Scientist: Which surface of the target does the binder cover?

Colleague: A largely polar patch of strands, loops and a short stretch of helix on a DUF3006 domain-containing protein from Eubacteriales. The structures are modeled, so every effect on binding is a prediction rather than a measurement.

Scientist: The target sequence is: MNPNEGFVEEIRETGATVVRLDRSRFVIARSALPDQARVGDFITQTNQKTFQIDPERTEKRRQELRRMTDSCMQ

The starting antibody Fv is: VH: EVQLVQSGAEVKKPGASVKVSCKASGYTFTYYEMYWVRQAPGQGLEWIGEIKPRSGATNFNEKFKSRATLTVDTSTSTAYLELSSLRSEDTAVYYCAREPYLQYWGQGTLVTVSS VL: DIQMTQSPSSLSASVGDRVTITCKASQNINNFLAWFQQKPGKAPKGLIRSASTLQSGVPSRFSGSGSGTDFTLTISSLQPEDFATYYCQQNNDDPPTFGQGTKVEIK

The predicted pose of the binder on its target:
């Protein structure tokens, strides 16, 4: 089973592209996306119609991106 | 740490209203929906509704839609449930809980409705 | 509304026992089922989301299985701190609904 969760890659007026951990992609309607979601947030399907931001996996990614930026500056 | 701290217990007469607060800390308040759930004595859990703190948008259990109001104050990171026209069957512990997964719950607020 | 029915309503078990609780939905809820633990005087605590995914910080002796209408919570080796009432909850359709609870008592 390929779960409906992943990192938001792109947000358009009609929908959003989401990248799973295995790098496969799926598209969701804009109405299914949390209104505060941003590119780079990890989202997970919480019921048939809606997605929510997963705070732990979102924060993990933000921390990884900070470490990569710091390494490049050295 | 994520915390949801609710207002204290209330005793009300039938026909009155009650307003329960839920103050959030330890996370970005506007990122996550807030649920309200109640538990009557000897009963299971019952969903009242939810609110999106950023937009103020709400969704209610039809059972409560005519009597329940959900609001937020984003400047104090506080969610509110107001329930009007109280009846004895509204006696319950009222909880706030945060999405996703309802991982964090308030400590509960006992509302007792008696004549 | 989707009815959630738990079995048994209560059970008694010893420390170390394998405990199994079932939850049946009145219609298909896919895998949108959660399990909660509640101790007296306390708020519920999330154990399992999406039928089988363990919540952060929950001991690995807890597991969930099932899809569609039939779901199971298993405690592989009951510990003294596991005395509680357990609830299932569906979030497939509005309104979200809970099972009536299963009380787990120690002998």
């Amino acid at each position: 089973m390929n779960p409906n969760e992943g990192f938001v890659e792109e947000i358009r007026e009609t929908g959003a592209t989401v990248v799973r951990l295995d790098r496969s992609r799926f598209v969701i309607a804009r109405s299914a996306l949390p209104d505060q979601a941003r590119v780079g947030d990890f989202i997970t399907q919480t019921n048939q119609k809606t997605f929510q931001i997963d705070p732990e996996r979102t924060e993990k990614r933000r921390q990884e991106l900070r470490r990569m930026t710091d390494s490049c500056m050295q | 740490e994520v915390q949801l701290v609710q207002s204290g217990a209330e005793v009300k007469k039938p026909g009155a209203s009650v307003k329960v607060s839920c103050k959030a800390s330890g996370y970005t308040f506007t990122y996550y929906e807030m649920y309200w759930v109640r538990q009557a004595p000897g009963q299971g859990l019952e969903w009242i509704g939810e609110i999106k703190p950023r937009s103020g948008a709400t969704n209610f259990n039809e059972k409560f839609k005519s009597r329940a109001t959900l609001t937020v104050d984003t400047s104090t990171s506080t969610a509110y449930l107001e329930l009007s026209s109280l009846r004895s069957e509204d006696t319950a512990v009222y909880y706030c809980a945060r999405e996703p997964y309802l991982q964090y719950w308030g400590q509960g607020t006992l509302v007792t409705v008696s004549s | 509304d989707i009815q959630m029915t738990q079995s048994p309503s209560s059970l008694s078990a010893s420390v170390g026992d394998r405990v199994t609780i079932t939850c049946k939905a009145s219609q298909n809820i896919n895998n949108f089922l959660a399990w909660f633990q509640q101790k007296p005087g306390k708020a519920p605590k999330g154990l399992i989301r999406s039928a089988s995914t363990l919540q952060s910080g929950v001991p690995s002796r807890f597991s969930g299985s099932g899809s569609g209408t039939d779901f199971t919570l298993t405690i592989s080796s009951l510990q003294p701190e596991d005395f509680a009432t357990y609830y299932c909850q569906q979030n497939n359709d509005d309104p979200p609904t809970f099972g009536q609870g299963t009380k787990v008592e120690i002998k």

Numbering is sequential along each chain. HC and LC mark the binder's heavy and light chains, and unmarked residues are the target's. What does the first step, HC p.Pro100Val, do?

Colleague: This CDR-H3 proline rests against Gln52 and Pro55. With valine the design ranks lower. No reliable pose emerges, so contacts cannot tell us why.

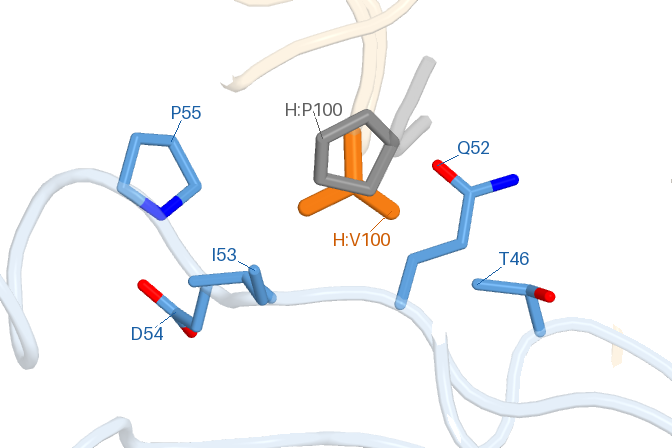
HC p.Pro100Val near Gln52 and Pro55, with the old side chain gray, the new one orange and target residues blue. Dashes in these pictures mark polar contacts in a single prediction; some don't hold up in repeat predictions, and the text doesn't count them.

Scientist: And LC p.Asn92Trp, in CDR-L3?

Colleague: The asparagine touches and hydrogen-bonds to Gln48, in a target loop. The mutation is predicted to stabilize the complex and becomes the baseline. Tryptophan lies against Gln48 and pairs with it backbone to backbone, while HC Tyr101 gains packing on Asp54. These additions may outweigh LC Phe32 losing touch with Gln48.

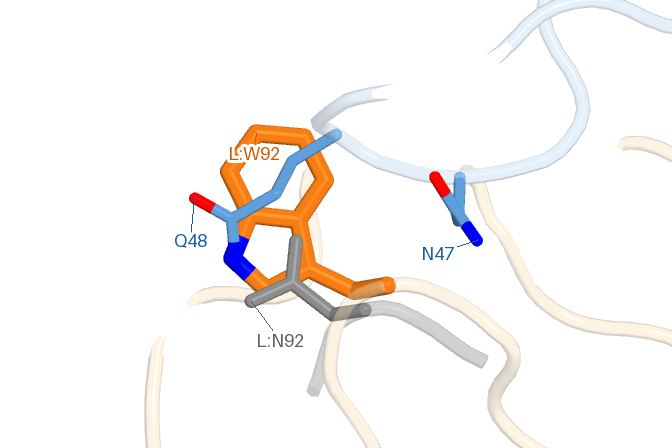
LC p.Asn92Trp beside Asn47 and Gln48.

Scientist: What about HC p.Pro100Val on this baseline?

Colleague: The proline again sits against Gln52 and Pro55, and predicted binding is weaker without it. Valine reaches only Gln52, and HC Tyr101 loses its packing on Asp54. Proline's ring restricts the backbone, which may hold the loop in a useful shape.

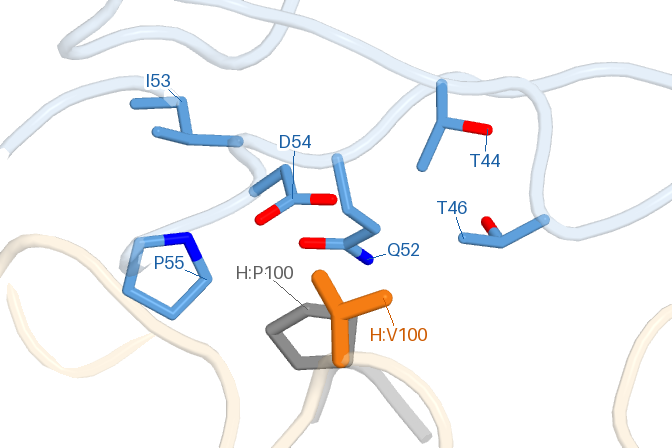
HC p.Pro100Val near Gln52, Asp54 and Pro55.

Scientist: How does LC p.Trp92Gln fare?

Colleague: It replaces the ring lying against Gln48, and it ranks worse. Glutamine keeps the backbone pairing and still touches Gln48, so the contacts offer little explanation.

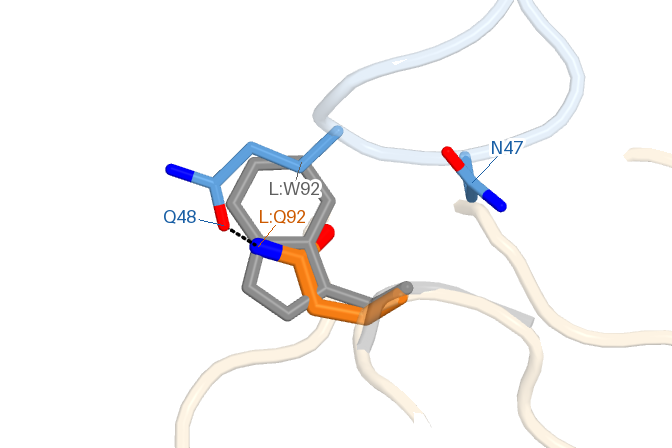
LC p.Trp92Gln beside Asn47 and Gln48.

Scientist: And next door, LC p.Asp93Tyr?

Colleague: The aspartate hydrogen-bonds to Gln48. The ranking hardly moves, so it stays. Tyrosine only grazes Gln48, but LC Trp92 gains contact with Asn47, perhaps offsetting the lost bonding.

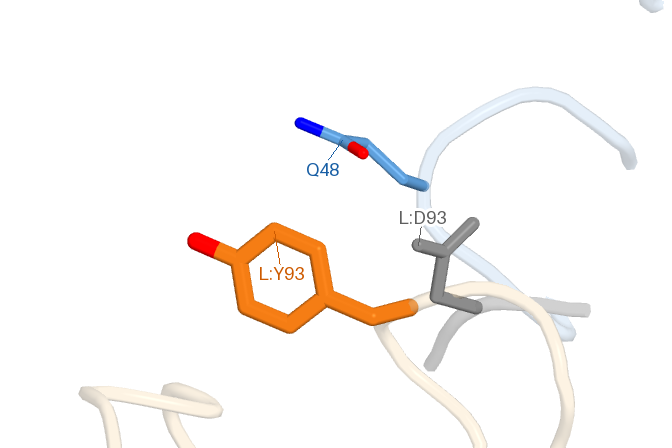
LC p.Asp93Tyr beside Gln48.

Scientist: What happens with HC p.Glu33Tyr?

Colleague: This CDR-H1 glutamate touches and hydrogen-bonds to Gln52, on a strand. The mutant is expected to be a stronger binder and is carried forward. Tyrosine packs against Gln52, HC Glu99 takes over the hydrogen bond, and HC Arg98 forms a salt bridge with Glu56. HC Tyr31 trades Gln36 and Ile53 for Pro55. The benefit may come from this rearrangement more than from the ring.

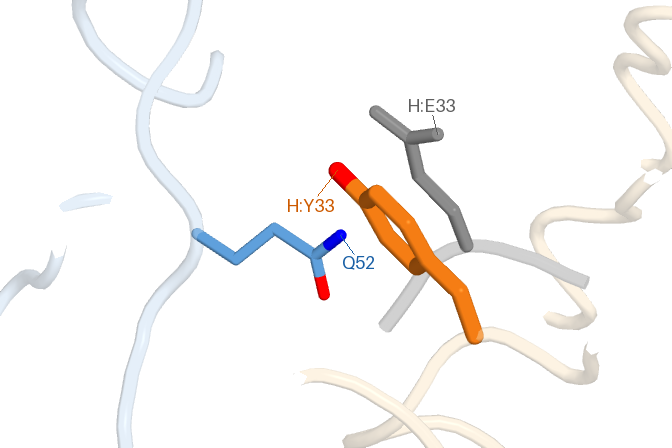
HC p.Glu33Tyr beside Gln52.

Scientist: And LC p.Phe32Ser, in CDR-L1?

Colleague: The phenylalanine lies across Gln45 and Asn47. Serine ranks far lower. It makes no lasting contact, the pose shifts, and the salt bridge to Glu56 goes. Even polar side chains offer carbon surfaces to pack against, and serine is probably too small to cover them.

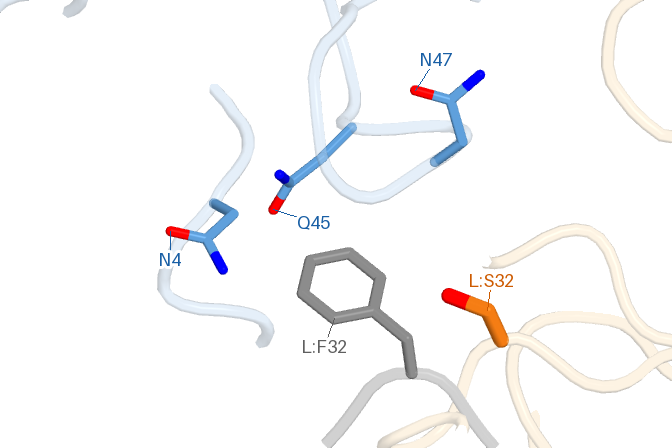
LC p.Phe32Ser near Gln45 and Asn47.

Scientist: What does HC p.Tyr101Gly do?

Colleague: This CDR-H3 tyrosine packs against Thr44 and Asp54 and hydrogen-bonds to the latter. Predicted binding is much weaker. Glycine holds no steady contact, although HC Pro100 now touches Asp54. Losing both ring and hydroxyl likely removes an anchor, and glycine may also loosen the loop.

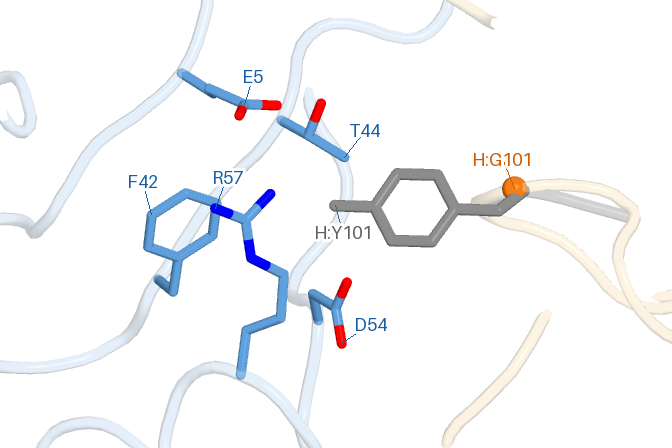
HC p.Tyr101Gly near Thr44 and Asp54.

Scientist: Further along that loop, HC p.Gln103Val?

Colleague: The glutamine has no persistent contact with the target. The design ranks about level, and the baseline stands. Valine makes none either, but the pose shifts, exchanging salt bridges to Glu5 and Glu56 for CDR-H1 contacts with Asp35, Gln36 and Ile53. These may roughly cancel.

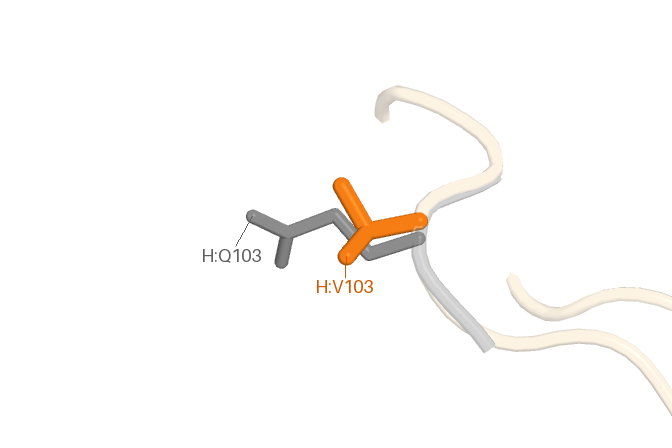
HC p.Gln103Val, with the old binder laid onto the new pose and no target residue close enough to draw.

Scientist: What about LC p.Phe32Trp?

Colleague: It enlarges the ring over Gln45 and Asn47, and is predicted to destabilize the complex greatly. Tryptophan touches both and adds Thr46, yet the pose shifts, breaking the Glu56 salt bridge and HC Pro100's contact with Thr44. The extra bulk seems to fit only at the heavy chain's expense.

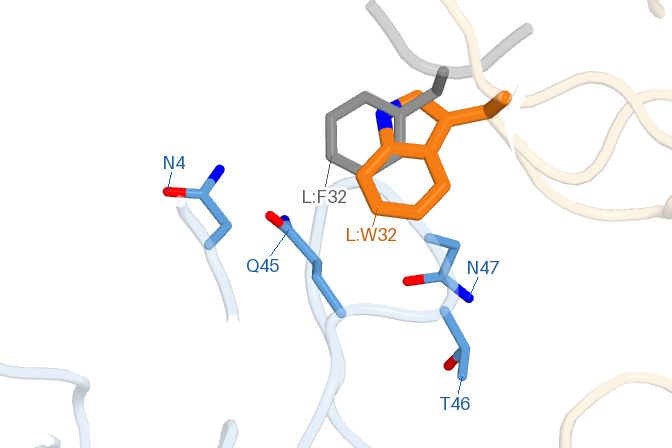
LC p.Phe32Trp near Gln45, Thr46 and Asn47.

Scientist: And LC p.Asn91Gln?

Colleague: In the baseline this CDR-L3 asparagine just brushes Thr46, Asn47 and Gln48. Glutamine ranks higher and is kept. It only skims Thr46 and Asn47, so the contacts leave the gain unexplained.

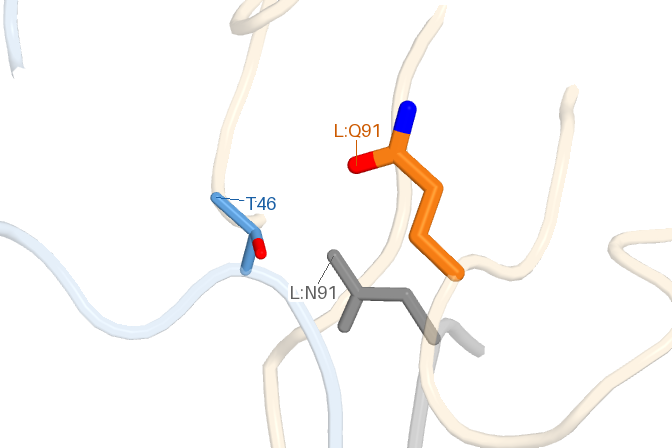
LC p.Asn91Gln beside Thr46.

Scientist: How does LC p.Trp92Asp compare?

Colleague: Tryptophan packs against Gln48 and pairs with its backbone. With aspartate the design is expected to be a weaker binder. New hydrogen bonds to Gln48 replace both interactions, and may not repay the cost of drawing a charged group out of water.

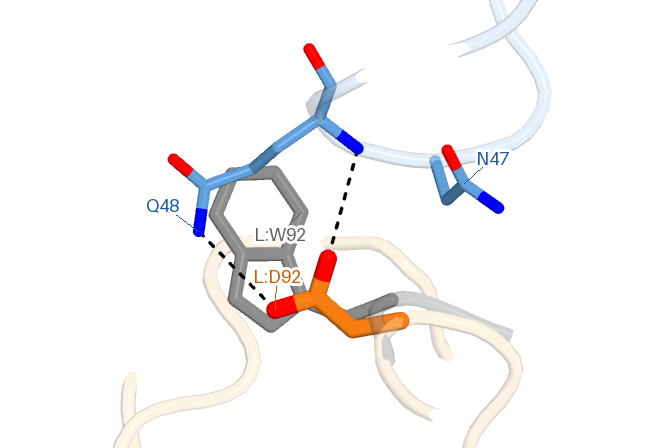
LC p.Trp92Asp beside Asn47 and Gln48.

Scientist: And HC p.Tyr33Pro?

Colleague: Here the tyrosine touches Gln52 and hydrogen-bonds to Gln36 and the Asp35 backbone. Predicted binding is essentially unchanged, and tyrosine remains. Proline keeps only the Gln52 packing, so those bonds appear dispensable. Perhaps the earlier gain came mainly from removing glutamate.

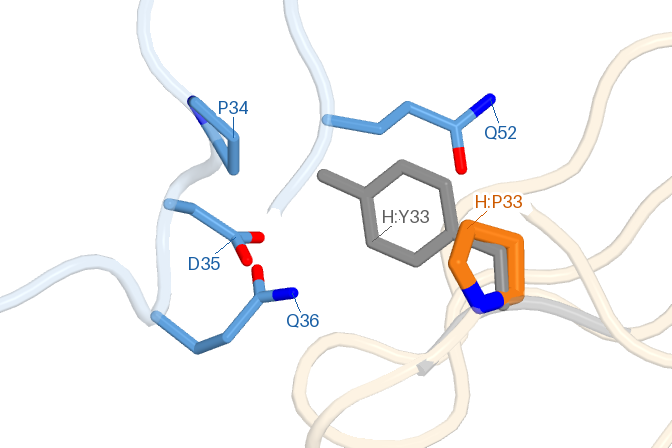
HC p.Tyr33Pro near Asp35, Gln36 and Gln52.

Scientist: What does LC p.Phe32Leu give?

Colleague: The ring now covers Gln45, Thr46 and Asn47. Leucine ranks better and becomes the baseline. It retains Gln45 and Asn47, while LC Asn31 gains hydrogen bonds to Asn2 and Asn4. A medium-sized hydrophobic side chain seems to fill the space while letting its neighbor reach the target's N-terminal loop.

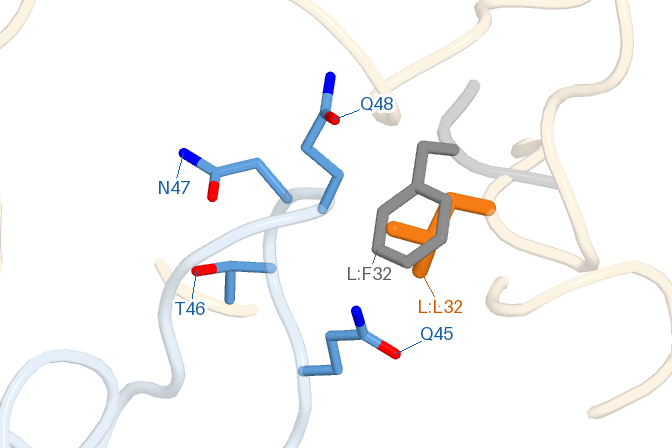
LC p.Phe32Leu near Gln45 and Asn47.

Scientist: And HC p.Glu50Val, in CDR-H2?

Colleague: The glutamate scarcely reaches Gln52. There is no appreciable change in rank, and the mutation is not kept. Valine has no steady contact, suggesting that this position contributes little.

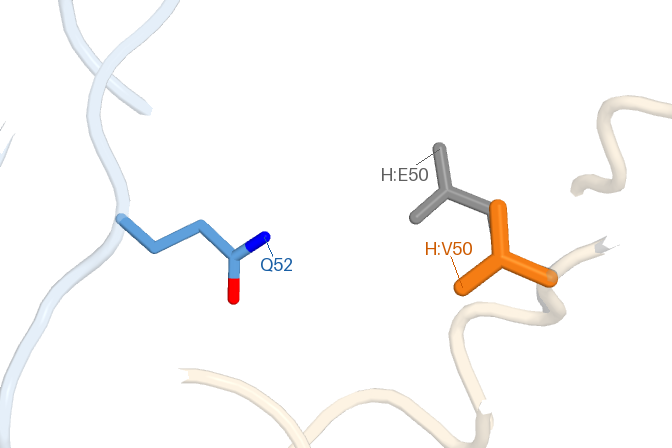
HC p.Glu50Val near Gln52.

Scientist: What about HC p.Pro100Asn?

Colleague: The proline now sits against Thr44 and Gln52. Asparagine ranks far worse. It hydrogen-bonds to the Ile53 backbone but loses that packing, while HC Glu99 loses its packing on Gln52 and HC Arg54 on Gln36. As with valine, proline's shape and rigidity seem hard to replace.

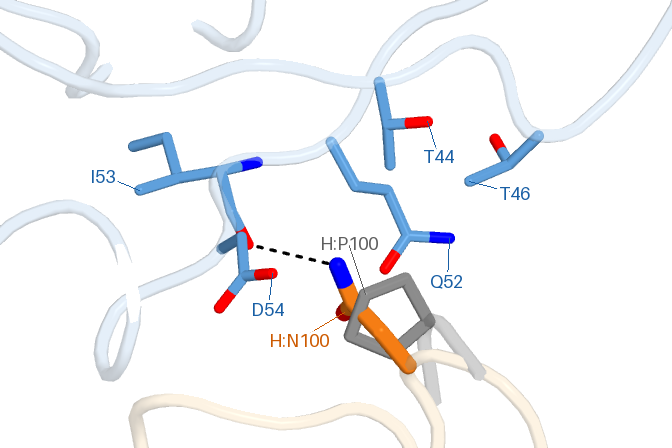
HC p.Pro100Asn near Thr44, Gln52 and Ile53.

Scientist: And LC p.Trp92Asn, restoring the starting residue?

Colleague: Tryptophan still has its packing and backbone pairing with Gln48. The two rank about equally, so it stays. Asparagine now makes both interactions, LC Arg49 gains a hydrogen bond to Thr44, and LC Asn31 loses one to Asn2. Tryptophan's earlier advantage apparently depends on its surroundings.

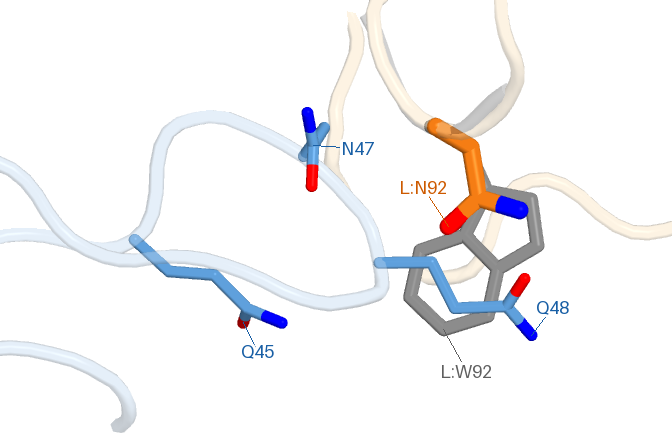
LC p.Trp92Asn near Asn47 and Gln48.

Scientist: What does HC p.Arg98Lys do?

Colleague: This CDR-H3 arginine forms the salt bridge with Glu56, on the helix. Lysine ranks lower and is dropped. Despite its charge, it holds no steady contact, and new HC Tyr32 bonds to Asp54 and the Glu56 backbone do not appear to compensate. Arginine's longer reach and broad guanidinium group probably matter.

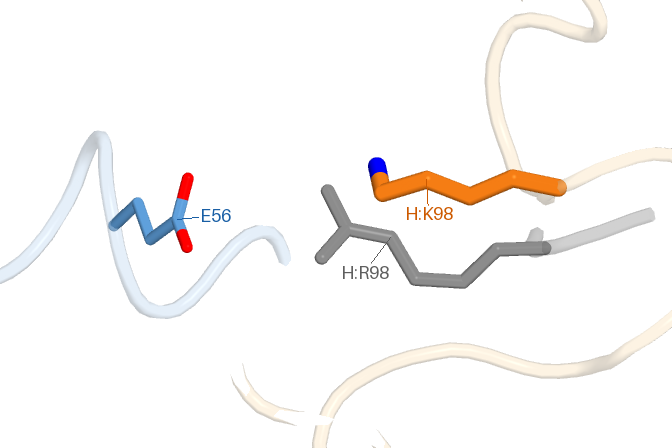
HC p.Arg98Lys near Glu56.

Scientist: Which design comes out best overall?

Colleague: The one with HC p.Glu33Tyr and LC p.Phe32Leu/p.Asn91Gln/p.Asn92Trp. It ranks far higher than the start, and its interface is predicted with confidence.

Its sequence is: VH: EVQLVQSGAEVKKPGASVKVSCKASGYTFTYYYMYWVRQAPGQGLEWIGEIKPRSGATNFNEKFKSRATLTVDTSTSTAYLELSSLRSEDTAVYYCAREPYLQYWGQGTLVTVSS VL: DIQMTQSPSSLSASVGDRVTITCKASQNINNLLAWFQQKPGKAPKGLIRSASTLQSGVPSRFSGSGSGTDFTLTISSLQPEDFATYYCQQQWDDPPTFGQGTKVEIK

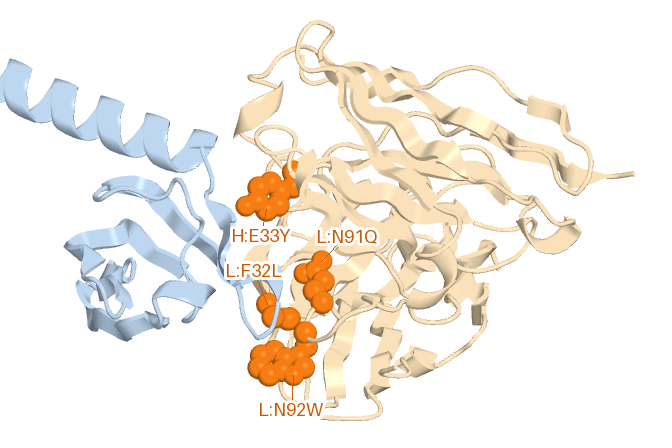
The final complex, with the target pale blue, the binder pale orange and side chains that differ from the start as orange spheres.

Scientist: So what does this target want from a binder?

Colleague: The predictions favor a CDR-H3 with HC Arg98 reaching Glu56, a rigid HC Pro100 against Thr44 and Gln52, and HC Tyr101 offering both ring and hydroxyl to Asp54. At HC 33, tyrosine or proline can pack against Gln52, with HC Glu99 supplying the hydrogen bond.

On the light chain, they favor a medium-sized hydrophobic residue, ideally leucine, at LC 32 over Gln45 and Asn47, with LC Asn31 bonding to Asn2 and Asn4. Glutamine is preferred at LC 91, and tryptophan or, in the final setting, asparagine at LC 92, paired with the Gln48 backbone. HC 50, HC 103 and LC 93 tolerate the substitutions tried.

They argue against very small or very bulky residues at LC 32, glutamine or aspartate at LC 92, and replacing HC Arg98, HC Pro100 or HC Tyr101. On this polar surface, a new hydrogen bond does not appear to make up for lost packing at those key positions.